# Side-chain changes in an antibody Fv designed against a DNA primase/polymerase domain

The target was the DNA primase/polymerase bifunctional N-terminal domain-containing protein from Actinomycetes.

Target sequence, possibly a single domain: MGYAVNGHHNIGFVLGDGFACIDLDHCLDGGRPNDAASEFLKSYPKHYIEISPSGDGLHIWGTADEGPGTRRIENGLSVERYTTGRYITVTGRVFQPGNLLPL

Starting Fv, with its heavy chain (HC) and light chain (LC) each numbered sequentially: VH: EVQLVQSGAEVKKPGASVKVSCKASGYTTNFYYDHWVRQAPGQGLEWIGGILLALGKIKYRRKFQGRVTMTADTSTSTVYMELSSLRSEDTAVYYCTRGFLLQPLNPMSYWGQGTLVTVSS VL: DVQVTQSPSSLSASVGDRVTITCRSSQSLLNSYGDNYLSWYLHKPGKAPQLLIYGASNRASGVPDRFSGSGSGTDFTLTISSLQPEDFATYYCLQTYDFPYTFGQGTKVEIK

The two are predicted to dock like this:
């Protein structure tokens, strides 16, 4: 990873221009995904995924066409998806190494 | 640690083209913005352009538009810059540089060693 | 295009001196989230440029504490609190707020 990962500073990324993030809240128990999150993540086996700033959520990074943000509950899992108008903290705490792929 | 290793020095005549390579060590992906920057003798640093493979986006400084082509070969972890219709004022050291895609405030964290291109008759 | 202008163009200093270099942008480099798209680089002849400061004030990994950056919007400062022998170099600011990315003209720091 780059210098910012090693610098211990929170840096945000402004979504837009084809970048997207899926935010899974409160989905880790002791660093492990709960059952709902484990099932959800099966659709993202090669995507770059970070642990969120709170330490108990996940950010799935990828690409998508711009659209309105969405929020829904899926099997008890809070799932938010954003493509624009958001400033998302980049933690550098890698949960799953991978690429920026379509979401 | 990312390491960028560039191709060797080139001597060219006016009107020719040059293609400079920049090979990244280690695992590389579509995670990076790759930029080219040059420094002519007695001058400062000048951004030429950049390439982002994840979105298929390329940007060139306007004065190079039409003369510069940036490409990448992911199988060899190599980025290229080709500059055509060379002039004596294109004599410079050319650097490749890259930054992590998701750290936009830090766009040029890693630098190649530089490639001297000399354009003379 | 966004222009960034450094001051001074050159200076002479001794080991231990405090050195201040300024960078002024023709447009604000501050986005709506409070981030400044301004970075500082050190460049020695025969070597690649080296990142010192990003986001106006964040020290890059491995960069000594004597280097600090400050400022916001259009006015930025790089400070070296106690100049060391390895700090004699040319320093550049870079704006990455808008394309084309533009460097300042450079500040050469020479031994007195």
């Amino acid at each position: 990873m780059g210098y910012a990962v090693n610098g211990h500073h929170n840096i945000g990324f402004v979504l837009g221009d084809g970048f997207a993030c899926i935010d899974l809240d409160h989905c880790l128990d002791g660093g492990r995904p709960n059952d709902a999150a484990s099932e959800f993540l099966k659709s993202y086996p090669k995507h770059y995924i970070e642990i969120s700033p709170s330490g108990d959520g996940l950010h799935i990074w990828g690409t998508a066409d711009e659209g309105p943000g969405t929020r829904r509950i899926e099997n008890g899992l809070s799932v938010e998806r954003y493509t624009t108008g958001r400033y998302i903290t980049v933690t550098g705490r890698v949960f799953q190494p991978g690429n920026l792929l379509p979401l | 640690e990312v390491q960028l290793v560039q191709s060797g020095a080139e001597v060219k005549k006016p009107g020719a083209s040059v293609k400079v390579s920049c090979k990244a060590s280690g695992y590389t992906t579509n995670f990076y913005y790759d930029h080219w920057v040059r420094q002519a003798p007695g001058q400062g640093l000048e951004w030429i352009g950049g390439i982002l493979l994840a979105l298929g986006k390329i940007k060139y400084r306007r004065k190079f538009q039409g003369r510069v082509t940036m490409t990448a070969d992911t199988s060899t972890s190599t980025v290229y810059m080709e500059l055509s219709s060379l002039r004596s004022e294109d004599t410079a050291v050319y650097y490749c540089t890259r930054g992590f895609l998701l750290q936009p405030l830090n766009p040029m964290s890693y630098w190649g060693q530089g490639t001297l291109v000399t354009v003379s008759s | 295009d966004v222009q960034v202008t450094q001051s001074p163009s050159s200076l002479s200093a001794s080991v231990g001196d405090r050195v201040t270099i300024t960078c002024r942008s023709s447009q604000s480099l501050l986005n709506s989230y409070g981030d400044n798209y301004l970075s500082w680089y050190l460049h020695k002849p025969g070597k690649a440029p080296q990142l010192l400061i990003y986001g106006a004030s964040n020290r890059a990994s491995g960069v000594p504490d004597r280097f600090s950056g400050s400022g916001s919007g259009t006015d930025f400062t790089l400070t070296i609190s106690s100049l060391q022998p390895e700090d004699f170099a040319t320093y550049y600011c870079l704006q990455t707020y808008d394309f084309p990315y533009t460097f300042g003209q450079g500040t050469k720091v020479e031994i007195k």

Every structure and binding outcome here came from prediction, not measurement.

## Aspartate in place of HC Leu102

With aspartate in place of HC Leu102, in CDR-H3, the binder was predicted to bind worse. The change put a negative charge where a hydrophobic side chain had been, but neither design docked reliably enough for contacts to explain the result. The starting design remained the reference, the best design so far.

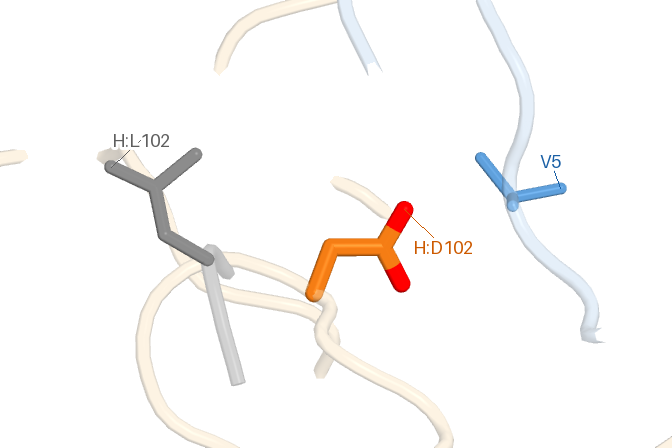
Aspartate (orange) in place of HC Leu102 (gray), with target Val5 (blue) and the old binder overlaid on the new pose. Here and below, any dashes link polar atoms that lie close in one sampled model; some don't hold up in repeat predictions, and the text doesn't count them.

## Asparagine in place of HC Gln103

Given asparagine in place of HC Gln103, predicted binding dropped. This CDR-H3 change kept the amide but shortened its reach. Both poses were uncertain, so the cause stayed open, and glutamine was kept.

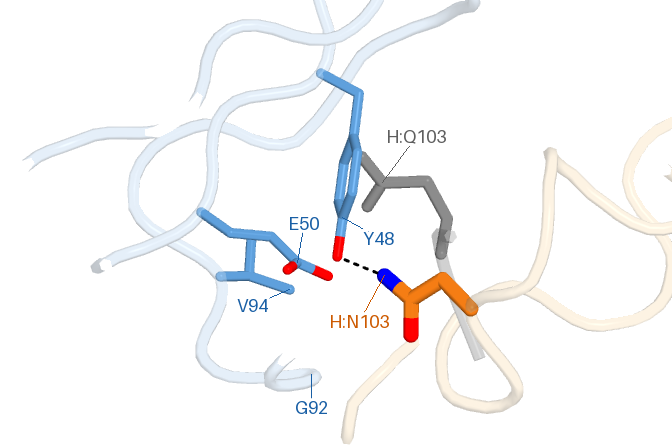
Asparagine in place of HC Gln103, overlaid in the new pose with target Tyr48, Glu50 and Val94.

## Isoleucine in place of HC Asn30

Following the change to isoleucine in place of HC Asn30, the modelled complex showed impaired binding. CDR-H1 lost a side chain able to form hydrogen bonds, though no dependable pose showed whether that mattered. Asparagine stayed.

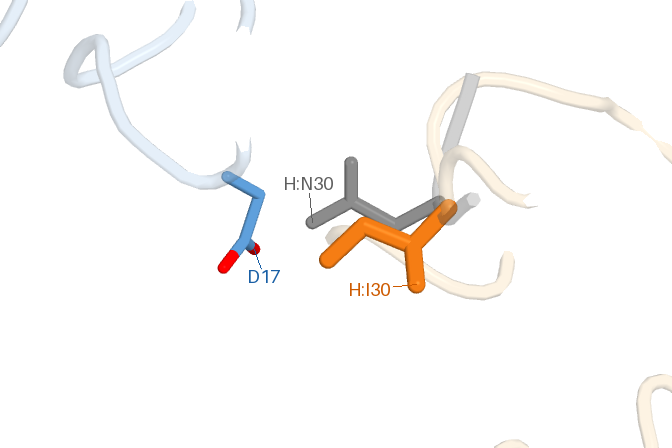
Isoleucine in place of HC Asn30, overlaid in the new pose with target Asp17.

## Asparagine in place of LC Tyr33

With asparagine in place of LC Tyr33, the binder was expected to bind about equally well. Since the docking remained unsettled, this said little about what the CDR-L1 ring might contribute to a well-formed interface. The reference was unchanged.

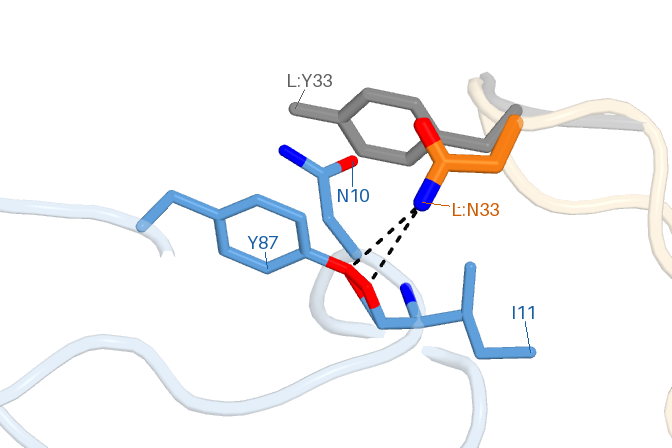
Asparagine in place of LC Tyr33, overlaid in the new pose with target Asn10, Ile11 and Tyr87.

## Valine in place of HC Leu102

Computed binding fell with valine in place of HC Leu102. Valine is also hydrophobic, but shorter, so reach may have mattered. No trustworthy contacts were available to check this, and leucine stayed.

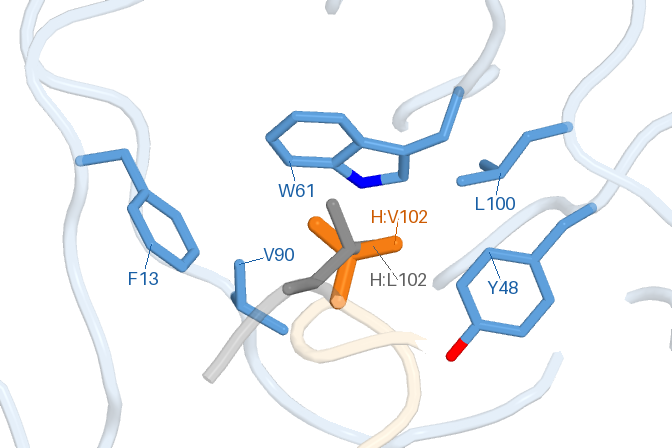
Valine in place of HC Leu102, with target Phe13, Tyr48, Trp61 and Val90.

## Arginine in place of HC Leu102

After arginine was put in place of HC Leu102, the complex showed weaker predicted binding. Like aspartate, this charged residue fared worse than leucine, hinting at a nonpolar preference, although the pose was again unresolved. The change was dropped.

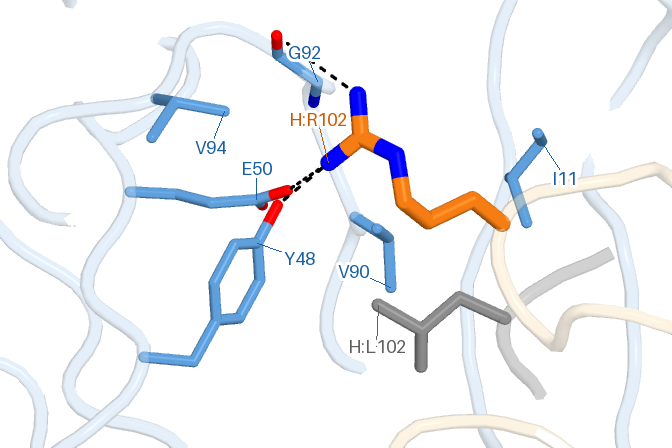
Arginine in place of HC Leu102, overlaid in the new pose with target Tyr48, Glu50 and Val90.

## Tyrosine in place of HC Leu52

With tyrosine in place of HC Leu52, in CDR-H2, the binder was predicted to bind less well. The larger ring may have been hard to accommodate, but there was no reliable pose to show it. The starting design was still the reference.

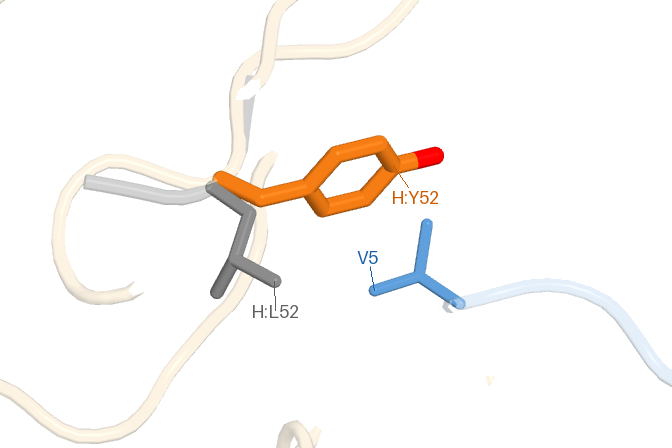
Tyrosine in place of HC Leu52, overlaid in the new pose with target Val5.

## Methionine in place of HC Phe31

Given methionine in place of HC Phe31, predicted binding rose sharply. The Fv now took up a well-defined pose, with this CDR-H1 side chain resting against target Tyr48, Asn99 and Leu100. Methionine is slender and flexible, and probably fitted among these loop residues more easily than a rigid phenyl ring could. This variant became the reference.

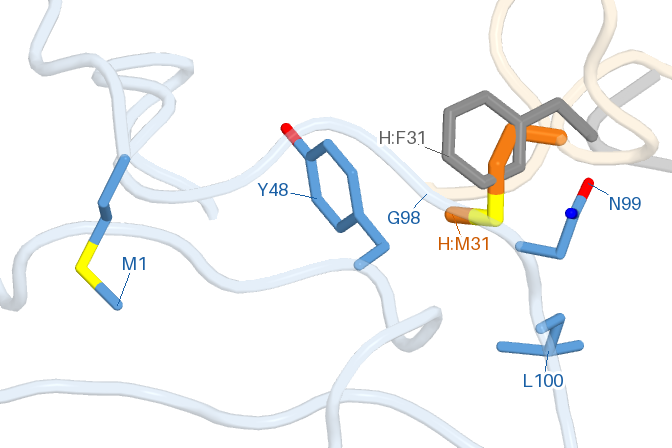
Methionine in place of HC Phe31, with target Tyr48, Asn99 and Leu100.

## Aspartate in place of HC Leu102, alongside HC Met31

Once aspartate stood in place of HC Leu102 in the new reference, the modelled complex showed severely impaired binding. Leucine had nestled among target Phe13, Phe19, Tyr48, Trp61 and Val90, a hydrophobic and largely aromatic patch. With aspartate, the Fv could no longer be placed with confidence. Burying a carboxylate there would likely strip away its water with little compensation. Leucine was kept.

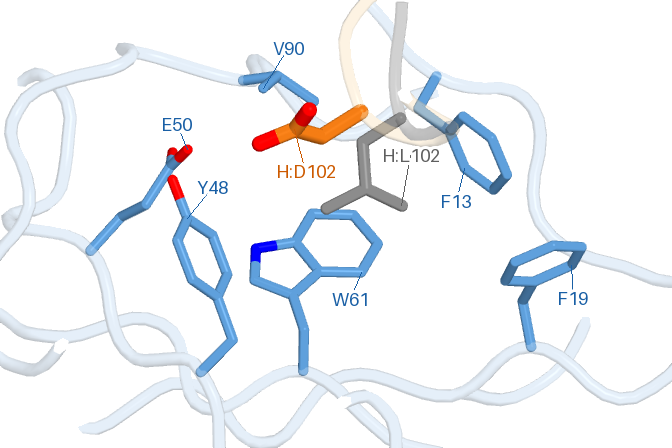
Aspartate in place of HC Leu102, laid onto the reference pose with target Phe13, Phe19, Tyr48, Trp61 and Val90.

## Valine in place of HC Leu102, alongside HC Met31

With valine in place of HC Leu102, the binder was expected to bind far worse. It adopted a different pose, in which valine retained only target Tyr48 of leucine's partners. Hydrophobicity alone was apparently insufficient, and the patch seemed to need leucine's length and shape too. The reference stood.

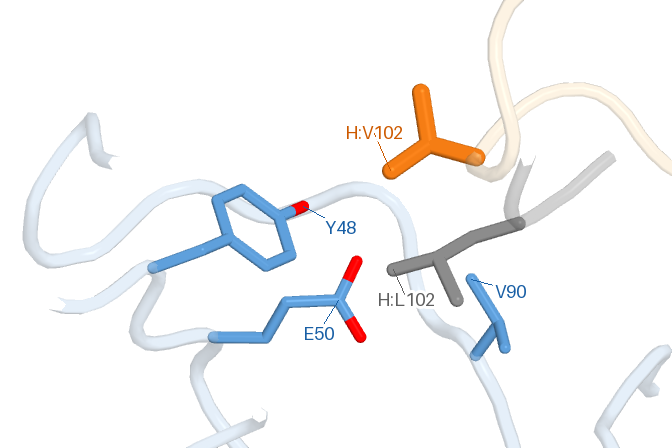
Valine in place of HC Leu102, overlaid in the new pose with target Tyr48, Glu50 and Val90.

## Tyrosine in place of HC Phe100

Given tyrosine in place of HC Phe100, in CDR-H3, computed binding dropped steeply. Phenylalanine had lain against target Tyr48, which tyrosine only grazed. As the pose shifted, HC Leu102 lost target Phe19 and LC Tyr54 lost target Ile11.

HC Asn30, Leu52 and Leu55 gained contacts with target Leu100, Phe19 and Gly18, respectively, but these evidently did not compensate. The added hydroxyl may have been too bulky or polar for the ring's original seat. Phenylalanine stayed.

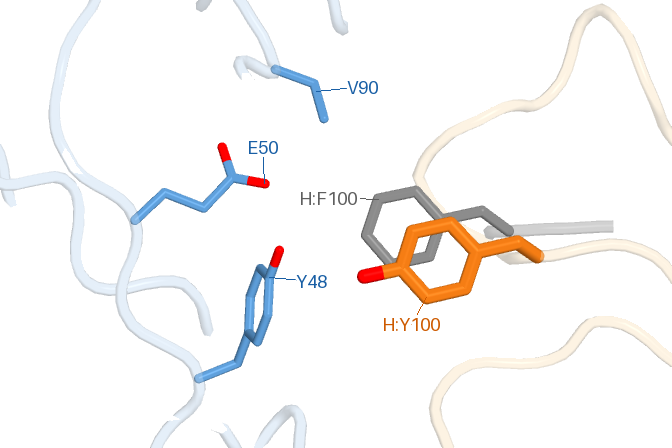
Tyrosine in place of HC Phe100, with target Tyr48, Glu50 and Val90.

## Valine in place of HC Leu55

Following the change to valine in place of HC Leu55, the complex showed poorer predicted binding. This CDR-H2 leucine had spanned target Phe19 and Thr63, both in strands, whereas valine reached only Phe19. Elsewhere, HC Asn30 gained target Leu100 and HC Leu102 lost target Phe19. The shorter side chain probably covered this surface less well, and it was not carried forward.

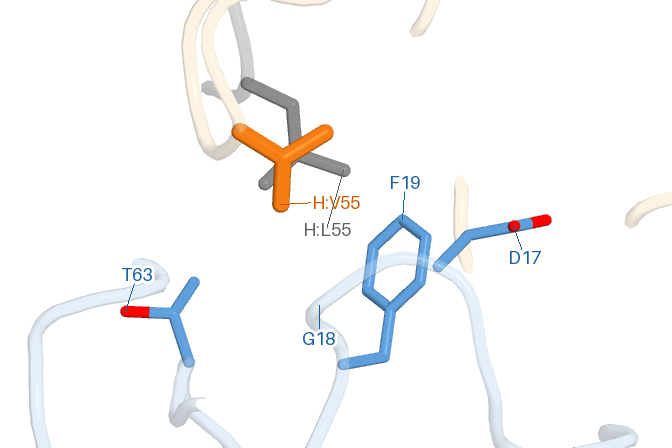
Valine in place of HC Leu55, with target Gly18, Phe19 and Thr63.

## Isoleucine in place of HC Tyr27

With isoleucine in place of HC Tyr27, in CDR-H1, the binder was predicted to bind about as well as before. Tyrosine had leaned on target Pro97 and Gly98, while isoleucine made no lasting contact. The pose shifted, and HC Asn30 picked up target Leu100. Either the ring's contacts contributed little or the new packing offset their loss. The reference kept tyrosine.

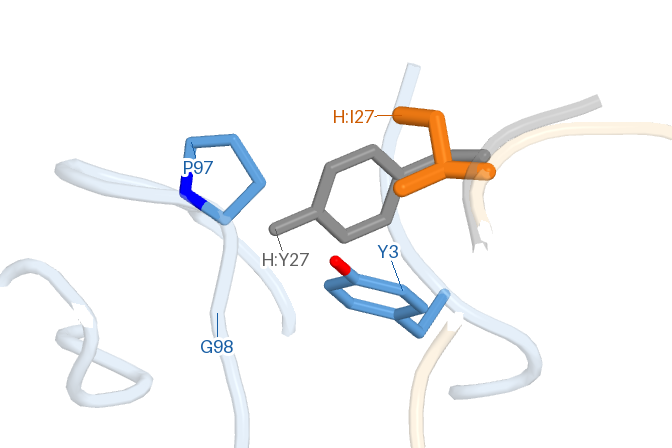
Isoleucine in place of HC Tyr27, with target Tyr3, Pro97 and Gly98.

## Valine in place of HC Leu101

Given valine in place of HC Leu101, modelled binding rose. Both residues touched target Phe19 and Leu100 from CDR-H3, so the contact differences lay elsewhere. In a shifted pose, HC Leu52 met target Phe19, HC Leu55 met target Gly18 and HC Phe100 met target Val5, while LC Tyr54 left target Ile11.

The smaller side chain may have let its neighbours settle closer. The same CDR-H2 gains had appeared with tyrosine at HC position 100, but here HC Leu102 also kept its hold on target Phe19. This variant became the reference.

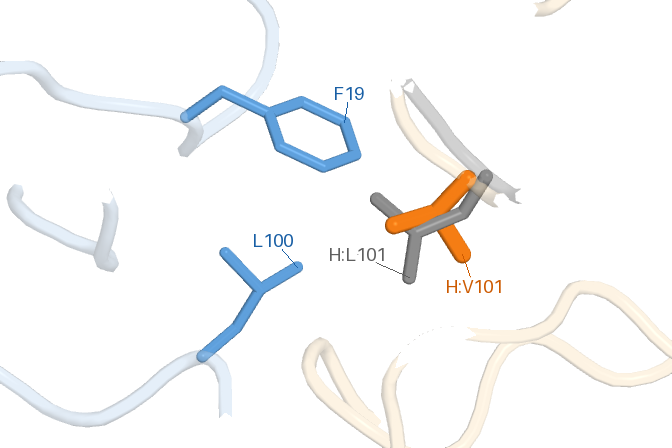
Valine in place of HC Leu101, with target Phe19 and Leu100.

## Glycine in place of HC Ala54

After glycine was put in place of HC Ala54, the complex showed greatly impaired predicted binding. Alanine had sat against target Leu100, whereas glycine found no stable partner. The pose moved, and HC Leu105 lost target Ile11. Removing the methyl group probably cost nonpolar packing and may also have loosened CDR-H2. Alanine was retained.

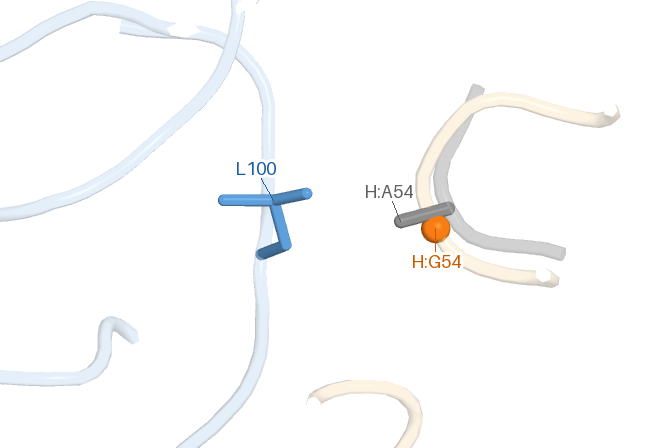
Glycine in place of HC Ala54, with target Leu100.

## The final design and what the target wanted

The best design overall carried methionine in place of HC Phe31 and valine in place of HC Leu101. It was predicted to bind far better than the start, through a confidently modelled interface.

Final sequence: VH: EVQLVQSGAEVKKPGASVKVSCKASGYTTNMYYDHWVRQAPGQGLEWIGGILLALGKIKYRRKFQGRVTMTADTSTSTVYMELSSLRSEDTAVYYCTRGFVLQPLNPMSYWGQGTLVTVSS VL: DVQVTQSPSSLSASVGDRVTITCRSSQSLLNSYGDNYLSWYLHKPGKAPQLLIYGASNRASGVPDRFSGSGSGTDFTLTISSLQPEDFATYYCLQTYDFPYTFGQGTKVEIK

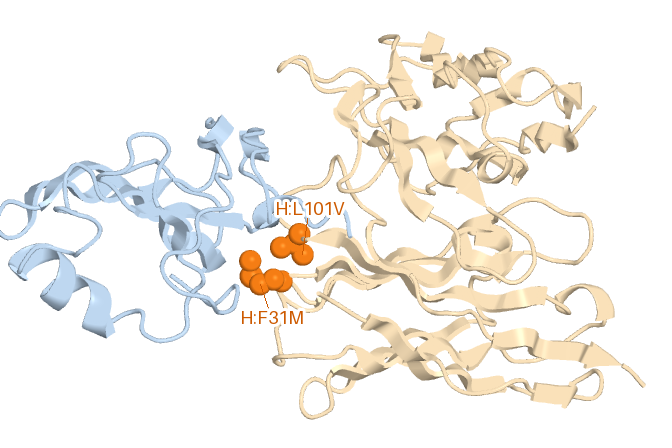
The final complex, with the target pale blue, the binder pale orange, and HC Met31 and Val101 as orange spheres.

The predictions favored a hydrophobic heavy-chain core with closely matched side-chain sizes. Leucine at HC 102 suited the aromatic patch around target Phe13, Phe19, Tyr48 and Trp61. Flexible methionine at HC 31 and phenylalanine at HC 100 both met target Tyr48, while compact valine at HC 101 bridged target Phe19 and Leu100. In CDR-H2, Ala54 supplied a methyl group for target Leu100, and Leu52 and Leu55 covered target Phe19.

Hydrogen bonds complemented this core. HC Thr29 and Asn30 engaged the target loop from Gly98 to Leu100, HC Lys57 reached the backbone of target Asp17, and LC Asp35 and Asn58 paired with target Tyr87 and His9, respectively. Of these binder residues only HC Asn30 was varied, so their importance was less certain.

The predictions favored avoiding charge or a shorter side chain at HC 102, phenylalanine at HC 31, a ring hydroxyl at HC 100, glycine at HC 54 and valine at HC 55. On weaker structural evidence, they also favored keeping HC Asn30, Leu52 and Gln103. Size had to be judged site by site: valine in place of leucine improved predicted binding at HC 101 and greatly reduced it next door at HC 102.